# Side-chain recognition between a nanobody and dynein light chain

The target was dynein light chain from Ochrophyta: MNEDLPPISEKEMRKLMSKALIKHTDMPQEMATETLEVITMAVDKFLNNKNYEAASLLIKNTLDKKFGLTWHCAVGEGFGFDVTCQNRYLIYVFYGNVGVVCYKC

The starting nanobody, numbered sequentially along its chain, was: EVQLVESGGGLVQPGGSLTLSCAASGFTIRFRIMAWYRQAPGKKRELVAGINFEGDTVYMDSVKGRFTISRDNAKNSVYLQMNSLRAEDTAVYYCATILNPFASLLGPPLEYLWGQGTLVTVSS

In silico complex, binder last:
Amino acid sequence: MNEDLPPISEKEMRKLMSKALIKHTDMPQEMATETLEVITMAVDKFLNNKNYEAASLLIKNTLDKKFGLTWHCAVGEGFGFDVTCQNRYLIYVFYGNVGVVCYKC
Amino acid sequence: EVQLVESGGGLVQPGGSLTLSCAASGFTIRFRIMAWYRQAPGKKRELVAGINFEGDTVYMDSVKGRFTISRDNAKNSVYLQMNSLRAEDTAVYYCATILNPFASLLGPPLEYLWGQGTLVTVSS
């Protein structure tokens, strides 16, 4: 709930946030927004023990439920990938120094 | 349950110093943007200082050179060192984080998690 914050405060915070990095997505904006929320929560949940496999499973299962089967997800520090999948169902981001790719085939 | 808990507020004379602390529980601050806001009576809540996970900072103009935000990821805490305090710094100070860190370029409103606040009174 932030409607009573001065606009200048929110602009300054958004500038600081520009360091969060969406490397690539072809998702519609609504899907991208929901997927990024899932990614953030899942990575945060498992970051302390670096259980990226559990984070990837949580993301995949949540996306399967929200957007239908079948999603695939990779989470890690330092990987490359190449996938050929349906258009409009790919996102690749860095949250902190953790890379996350999600795609639907 | 996620929460932020502030501490360190109190009464201080003009020119004095205080250190505010904010402890996070239920989540890690490691990759998060952390911020201090303040709200004086009858005024809107305003950003005082912010820090991202790489250590970049922003400060409101009136506190530059007097206040320093810092973070300690090992203690899951963020701090505000306040020096050369003035009467206009009197406010409730709130610790905050952004729940939707990718919102900066996508256009959705920022979603905040707030602490309960700690009162700082600067008075003779």
């Amino acid at each position: 709930m932030n409607e009573d914050l001065p606009p200048i405060s929110e602009k300054e915070m958004r500038k600081l946030m520009s360091k969060a990095l969406i490397k690539h997505t072809d998702m519609p904006q609504e899907m991208a927004t929901e997927t990024l929320e899932v990614i953030t929560m899942a990575v945060d949940k498992f970051l302390n023990n670096k259980n990226y496999e559990a984070a990837s499973l949580l993301i995949k299962n949540t996306l399967d439920k929200k957007f239908g089967l079948t999603w695939h997800c990779a989470v890690g520090e330092g990987f490359g990938f190449d996938v050929t999948c349906q258009n409009r169902y790919l996102i690749y981001v860095f949250y902190g120094n953790v890379g996350v790719v999600c795609y639907k085939c | 349950e996620v929460q932020l808990v502030e501490s360190g507020g109190g009464l201080v004379q003009p020119g004095g110093s205080l250190t505010l602390s904010c402890a996070a529980s239920g989540f890690t601050i490691r990759f998060r943007i952390m911020a201090w806001y303040r709200q004086a009576p009858g005024k809107k809540r305003e950003l005082v200082a912010g820090i991202n996970f790489e250590g970049d900072t922003v400060y409101m103009d009136s506190v530059k050179g007097r206040f320093t935000i810092s973070r300690d990821n090992a203690k899951n805490s963020v701090y505000l060192q306040m020096n050369s305090l003035r009467a206009e710094d009197t406010a409730v100070y709130y610790c905050a984080t952004i729940l939707n860190p990718f919102a900066s370029l996508l256009g959705p409103p920022l979603e905040y998690l707030w602490g309960q606040g700690t009162l700082v009174t600067v008075s003779s």

All structures and binding outcomes described here were predicted by computation, not measured.

## 1. I33V

I33V in CDR1 was predicted to be harmless, leaving the candidate about level with the starting design. Valine, one carbon smaller than isoleucine, lay against the same target residues, M13, L16 and M17. The starting design remained the reference, the running best on which each candidate was built.

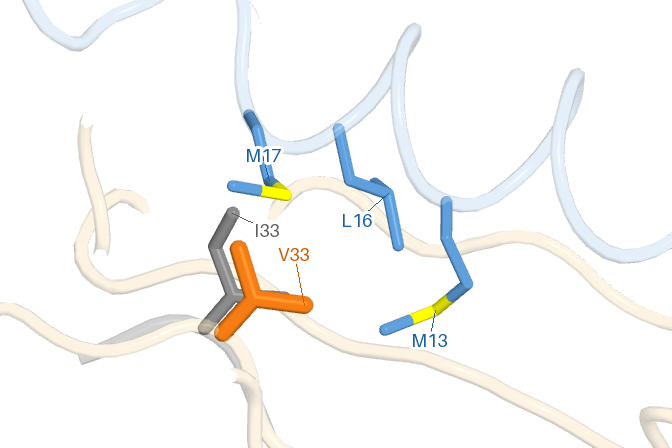
I33V beside target M13, L16 and M17, with the old side chain gray, the new one orange and target residues blue. These views use one predicted model apiece and draw its polar contacts as dashes; the text counts only contacts that most of the models share.

## 2. A35R, I51T, N52D

With A35R, I51T and N52D, the candidate was far less likely to bind, and it could not be placed reliably. In the reference, binder A35 touched target M13, while N52 and, marginally, I51 met target L16. Charges beside these nonpolar residues may have been costly, but no change was tested alone.

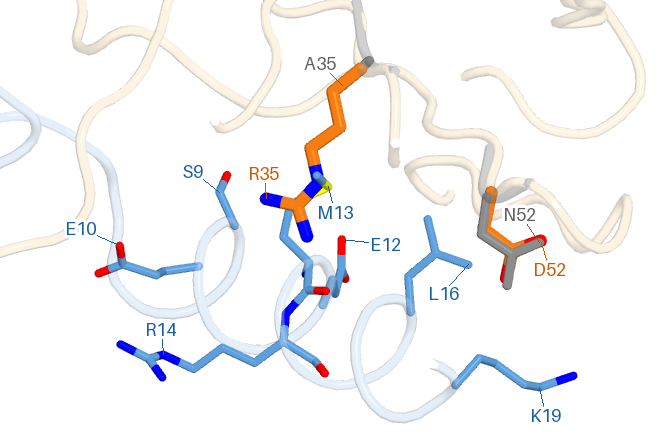
A35R and N52D, overlaid on the reference pose, near target M13, R14 and L16.

## 3. P108I

P108I in CDR3 was predicted to be helpful and gave a new reference. The backbone hydrogen bond to target R14 survived. Binder S104 gained a hydrogen bond to that arginine and L105 reached target A20, although binder D56 lost its salt bridge to target K19. Removing the proline ring perhaps let the loop settle more comfortably.

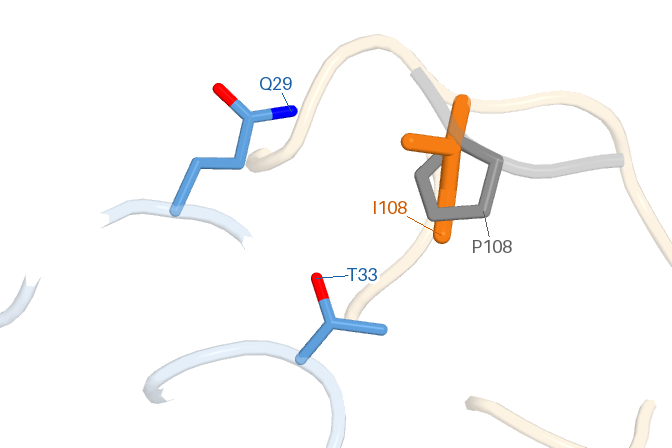
P108I with target Q29 and T33.

## 4. L105T

The L105T candidate was superior by the score and became the reference. Leucine had touched target A20, L21 and I22, whereas the smaller, more polar threonine touched only I22. Binder L106 also lost its backbone hydrogen bond to target Q29, so the contacts did not explain the gain.

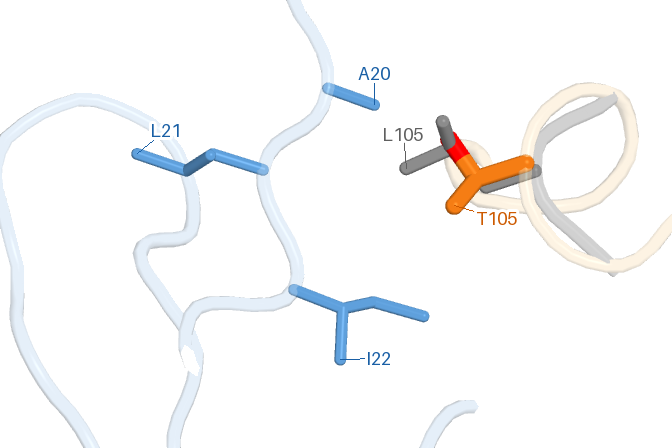
L105T beside target A20, L21 and I22.

## 5. R32Q

R32Q was predicted to be harmful. This CDR1 arginine had formed a salt bridge with target D44, while glutamine instead hydrogen-bonded to target Y95. The neutral bond apparently did not repay the loss of the charge pair.

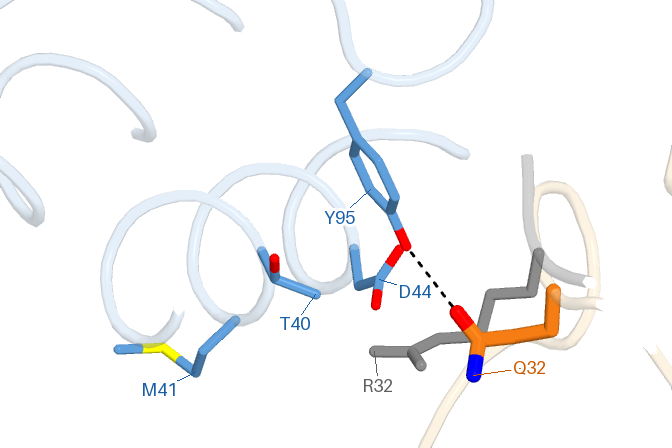
R32Q with target T40, M41, D44 and Y95.

## 6. A35M

With A35M, the nanobody was predicted to bind more weakly. Alanine had rested against target M13, but methionine found no lasting partner, and binder I98 also lost touch with M13. The site probably had room for only a small side chain.

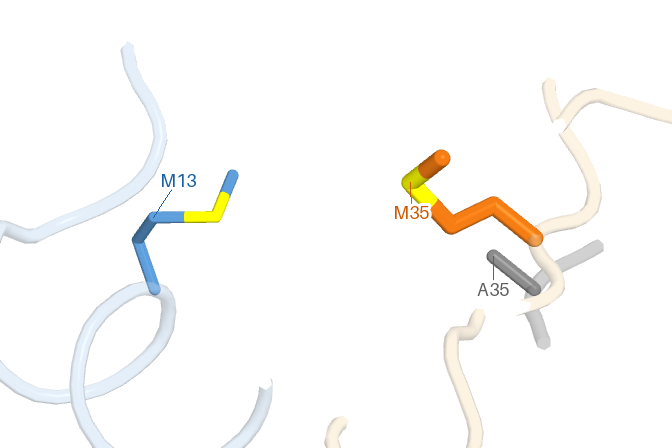
A35M next to target M13.

## 7. I33V, N100G, I108G, E111D

Combining I33V, N100G, I108G and E111D gave a candidate far inferior by the score. Binder V33 added contact with target M13, but positions 100, 108 and 111 gave up packing against target E37, T33 and N2, respectively. Since I33V had earlier been harmless, the CDR3 changes were the likelier cause, perhaps because two glycines loosened the loop.

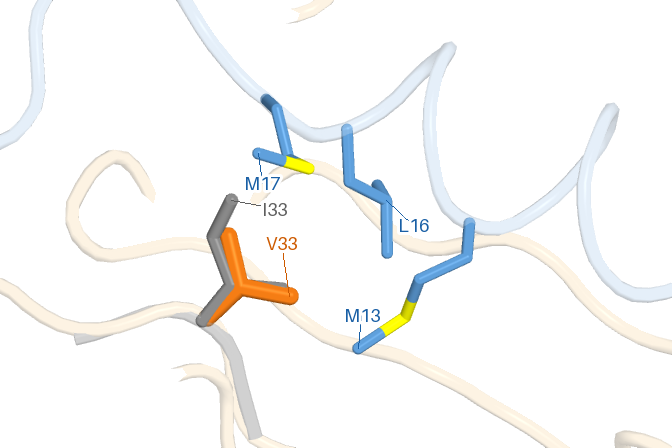
I33V near target M13, L16 and M17, with the old binder overlaid on the new pose.

## 8. R30M, F31I, I33M

The CDR1 changes R30M, F31I and I33M were together predicted to be very harmful. The ring of binder F31 had spanned target L47, Y95, G96 and V98, while isoleucine reached only L47 and Y95. Binder M30 added target N48, and M33 exchanged target M17 for M13. Loss of the broad aromatic surface was a plausible but unisolated cause.

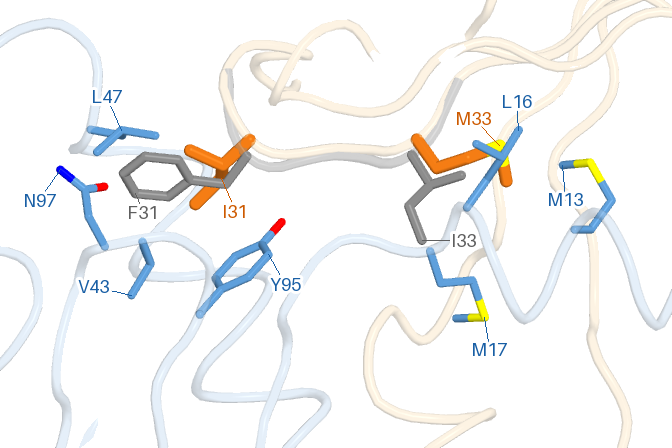
F31I and I33M with target M13, L16, M17, L47 and Y95.

## 9. I33L

I33L made binding less likely, by the model. Leucine kept target L16 and M17 and added M13, but binder S104 lost its hydrogen bond to target R14. Given the tolerance for valine, this position may have preferred a side chain branched next to the backbone.

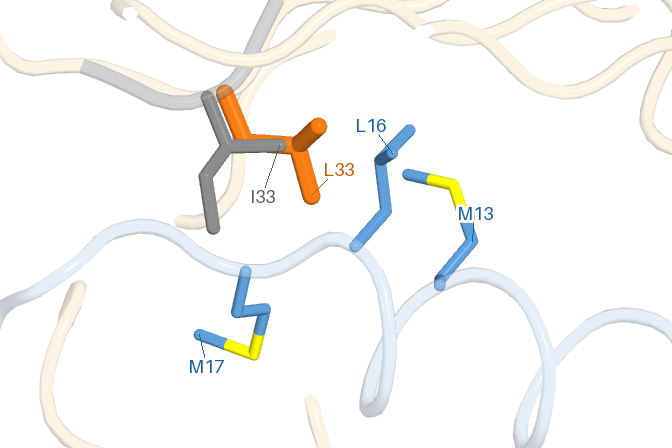
I33L beside target M13, L16 and M17.

## 10. F31Y, V58F, I98M, L110H

A candidate carrying F31Y, V58F, I98M and L110H was predicted to bind much more weakly, and its position on the target was uncertain. All four original residues had supplied nonpolar packing: F31 around target Y95, V58 at target E12 and L16, and I98 and L110 around target M17. Added bulk or polarity could have disturbed any of these sites.

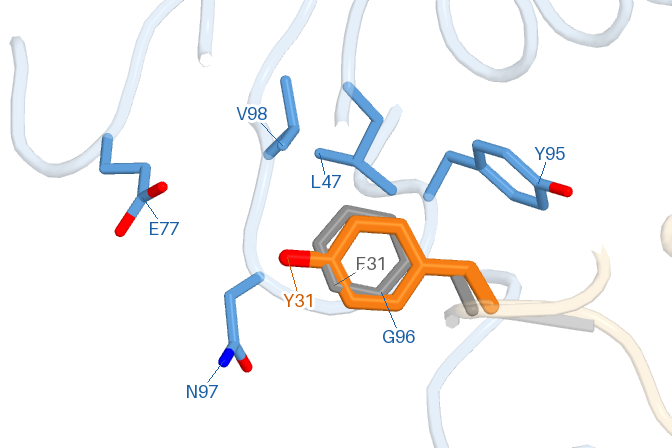
F31Y among target L47, Y95, G96 and V98.

## 11. R30S, I33P, L110R, Y112G

R30S, I33P, L110R and Y112G left the nanobody far inferior by the score, with no dependable model of the complex. Proline may have distorted CDR1, arginine at 110 may have repelled target R14, and glycine removed the ring that had met target N2 and L5. These possibilities could not be separated.

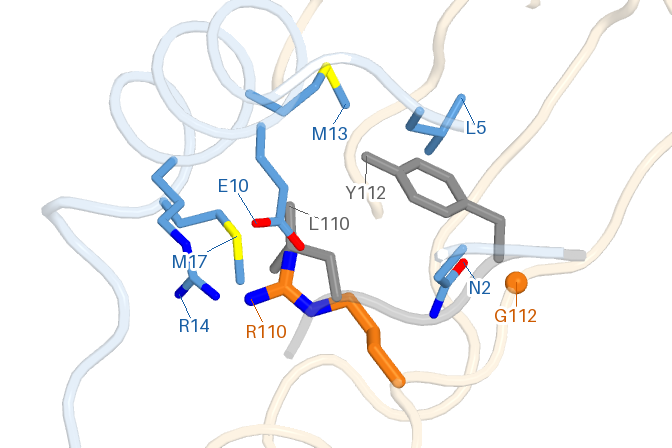
L110R and Y112G, overlaid on the reference pose, near target N2, L5, E10 and R14.

## 12. R32Y

R32Y alone made the candidate far less likely to bind. No trustworthy binding arrangement emerged, but tyrosine could not reproduce the salt bridge to target D44. Together with R32Q, this suggested that the positive charge mattered, and the rigid ring may have fitted poorly as well.

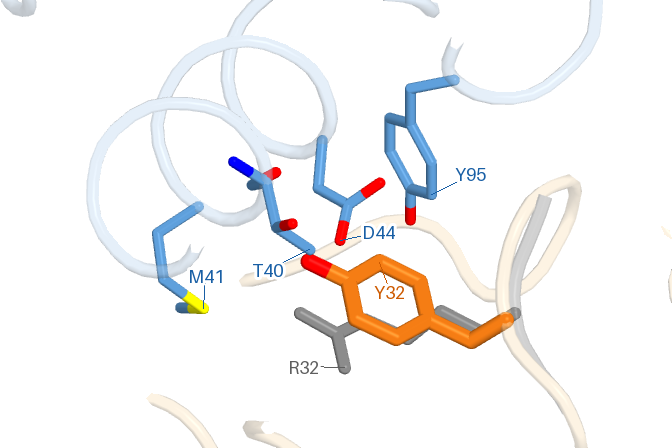
R32Y, overlaid on the reference pose, near target T40, D44 and Y95.

## 13. F102M

The F102M candidate was inferior by the score. This CDR3 phenylalanine had nestled among target A20, L21, I22, L36, V93 and Y95, of which methionine retained only L36 and V93. A flexible hydrophobic chain seemingly could not fill the site as the ring did.

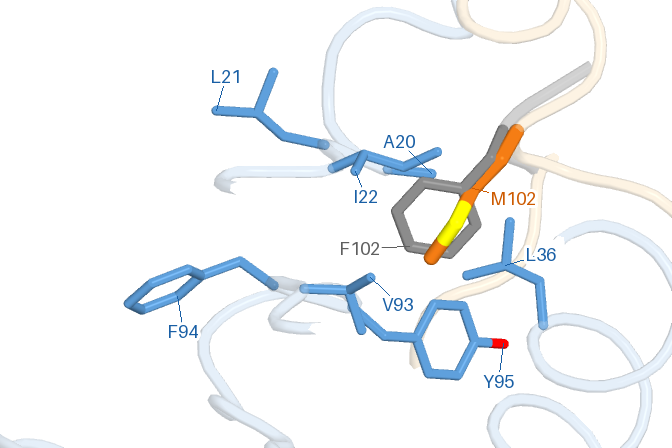
F102M among target A20, L21, I22, L36, V93 and Y95.

## 14. N52S

Weaker binding was predicted for N52S in CDR2. Asparagine had both leaned on target L16 and hydrogen-bonded to its backbone. Serine only grazed that residue, probably being too short to make the same bond.

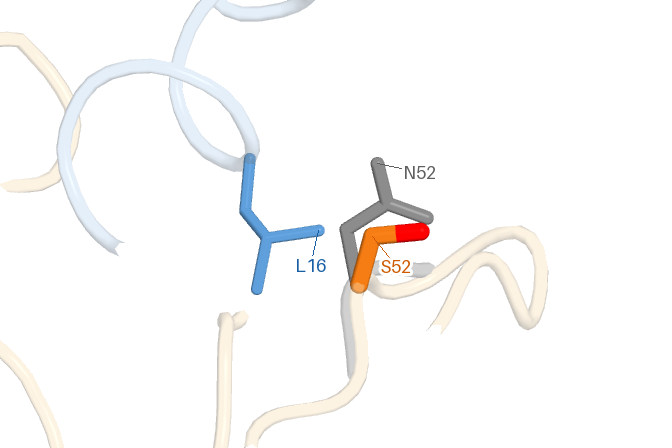
N52S next to target L16.

## 15. I33V, F53E, I98V, S104A

With I33V, F53E, I98V and S104A, the candidate was predicted to bind more tightly and became the reference. Binder V33 picked up target M13 as V98 released it. Position 53 moved from target G96 to K19, a suitable neighbor for glutamate, and A104 replaced a hydrogen bond to target R14 with packing. Binder T105 and L106 gained hydrogen bonds to target A20 and Q29, respectively. No single change could be credited.

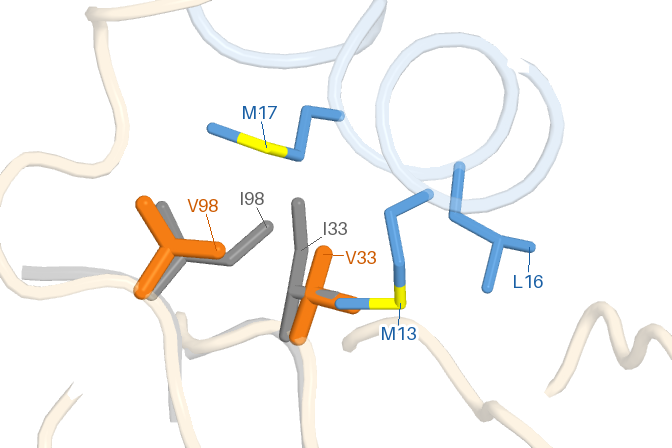
I33V and I98V beside target M13, L16 and M17.

## 16. T28S, R32S, E53N, A104G

The set T28S, R32S, E53N and A104G was predicted to be strongly harmful, and no convincing complex was obtained. Serine at 32 removed the charge that paired with target D44, in keeping with earlier losses at that position. Removing the acid near target K19, or the methyl group against target R14 and M17, may also have contributed.

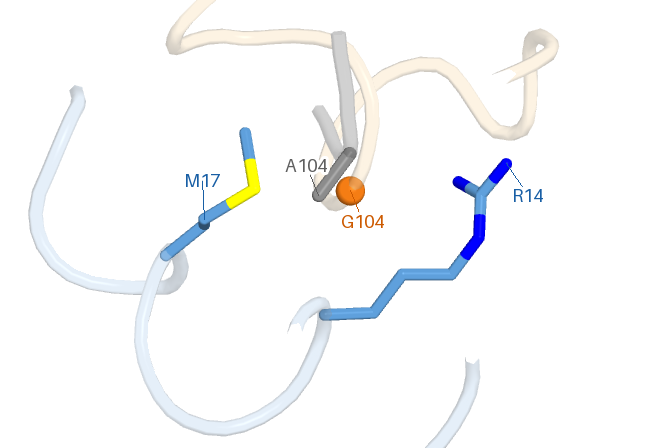
A104G, overlaid on the reference pose, near target R14 and M17.

## 17. V33Y, N100Y, Y112K

After V33Y, N100Y and Y112K, binding was much less likely, by the model. Both new tyrosines kept their predecessors' partners, but binder K112 left target L5 for M13. Binder Y37 also lost target L5, and A35 lost target M13. Crowding at position 33 or the uncovering of target L5 could have been responsible.

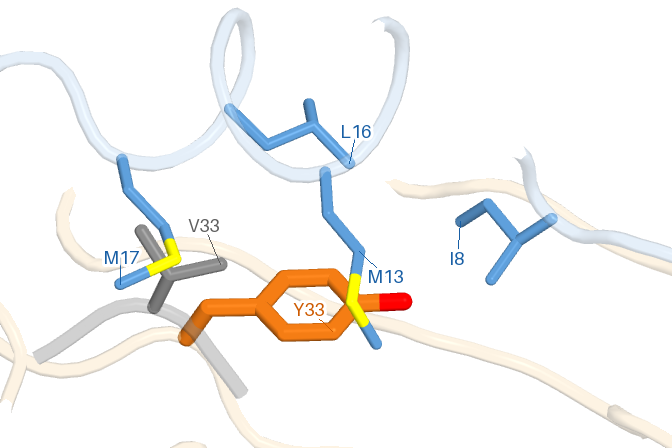
V33Y with target I8, M13, L16 and M17.

## 18. T28S, L99I, A103S

T28S, L99I and A103S produced a candidate superior by the score, which became the reference. Binder S28 still touched target D44 and L47 and added a hydrogen bond between its backbone and that of D44. Binder I99 and S103 only brushed the target. The new bond offered a possible explanation, although the changes were not tested separately.

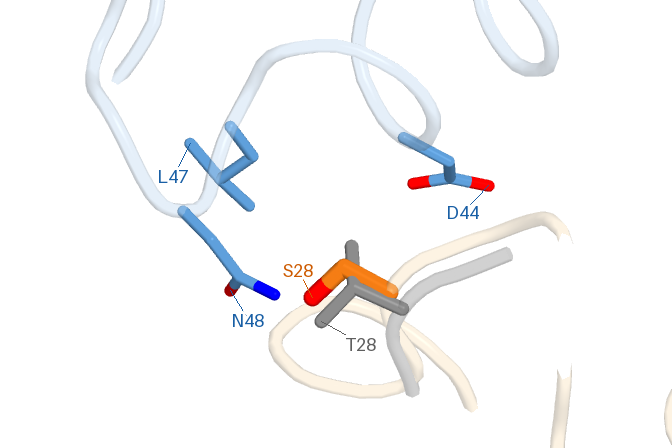
T28S with target D44, L47 and N48.

## 19. L110D

The L110D candidate was predicted to bind far more weakly. Leucine had lain across target E10, R14 and M17, and aspartate traded that packing for a salt bridge to R14. Binder N52 and N100 also lost hydrogen bonds to the target backbone. Despite its charged residues, this patch appeared to favor a nonpolar cover for its aliphatic parts.

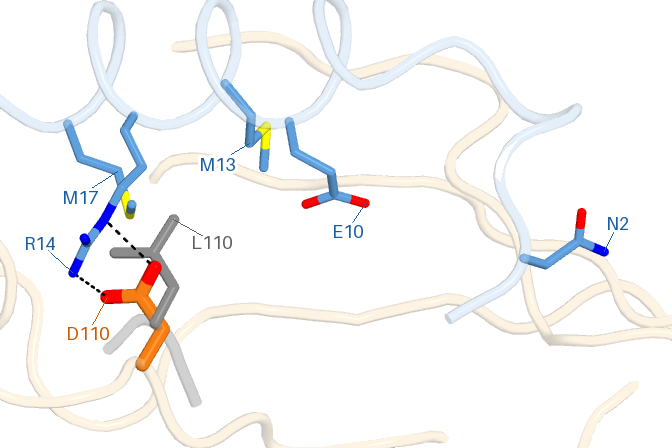
L110D among target E10, M13, R14 and M17.

## The final design and what the target favored

Candidate 18 was the best overall, far superior to the start by the score and with a confidently modelled interface. It carried T28S, I33V, F53E, I98V, L99I, A103S, S104A, L105T and P108I.

Its sequence was: EVQLVESGGGLVQPGGSLTLSCAASGFSIRFRVMAWYRQAPGKKRELVAGINEEGDTVYMDSVKGRFTISRDNAKNSVYLQMNSLRAEDTAVYYCATVINPFSATLGIPLEYLWGQGTLVTVSS

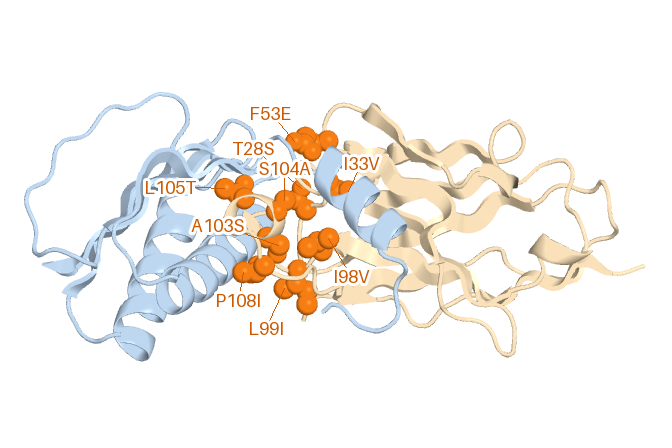
The final complex, with the target pale blue, the binder pale orange and side chains that differ from the start as orange spheres.

The predictions favored four binder residues that single changes had singled out: arginine at 32 to pair with target D44, asparagine at 52 to reach the backbone of target L16, phenylalanine at 102 to fill the hydrophobic site around target L36 and V93, and leucine at 110 to cover target E10, R14 and M17. Aromatic residues at binder positions 31 and 112 also seemed useful, though that evidence came only from combined changes.

Around these anchors, the predictions favored compact binder side chains facing target M13, namely valine or isoleucine at 33 and alanine at 35, along with threonine at 105 and isoleucine at 108 in CDR3. They argued against adding bulk near target M13, removing the charge at binder 32, shortening 52, or giving up broad nonpolar packing, even in exchange for a salt bridge.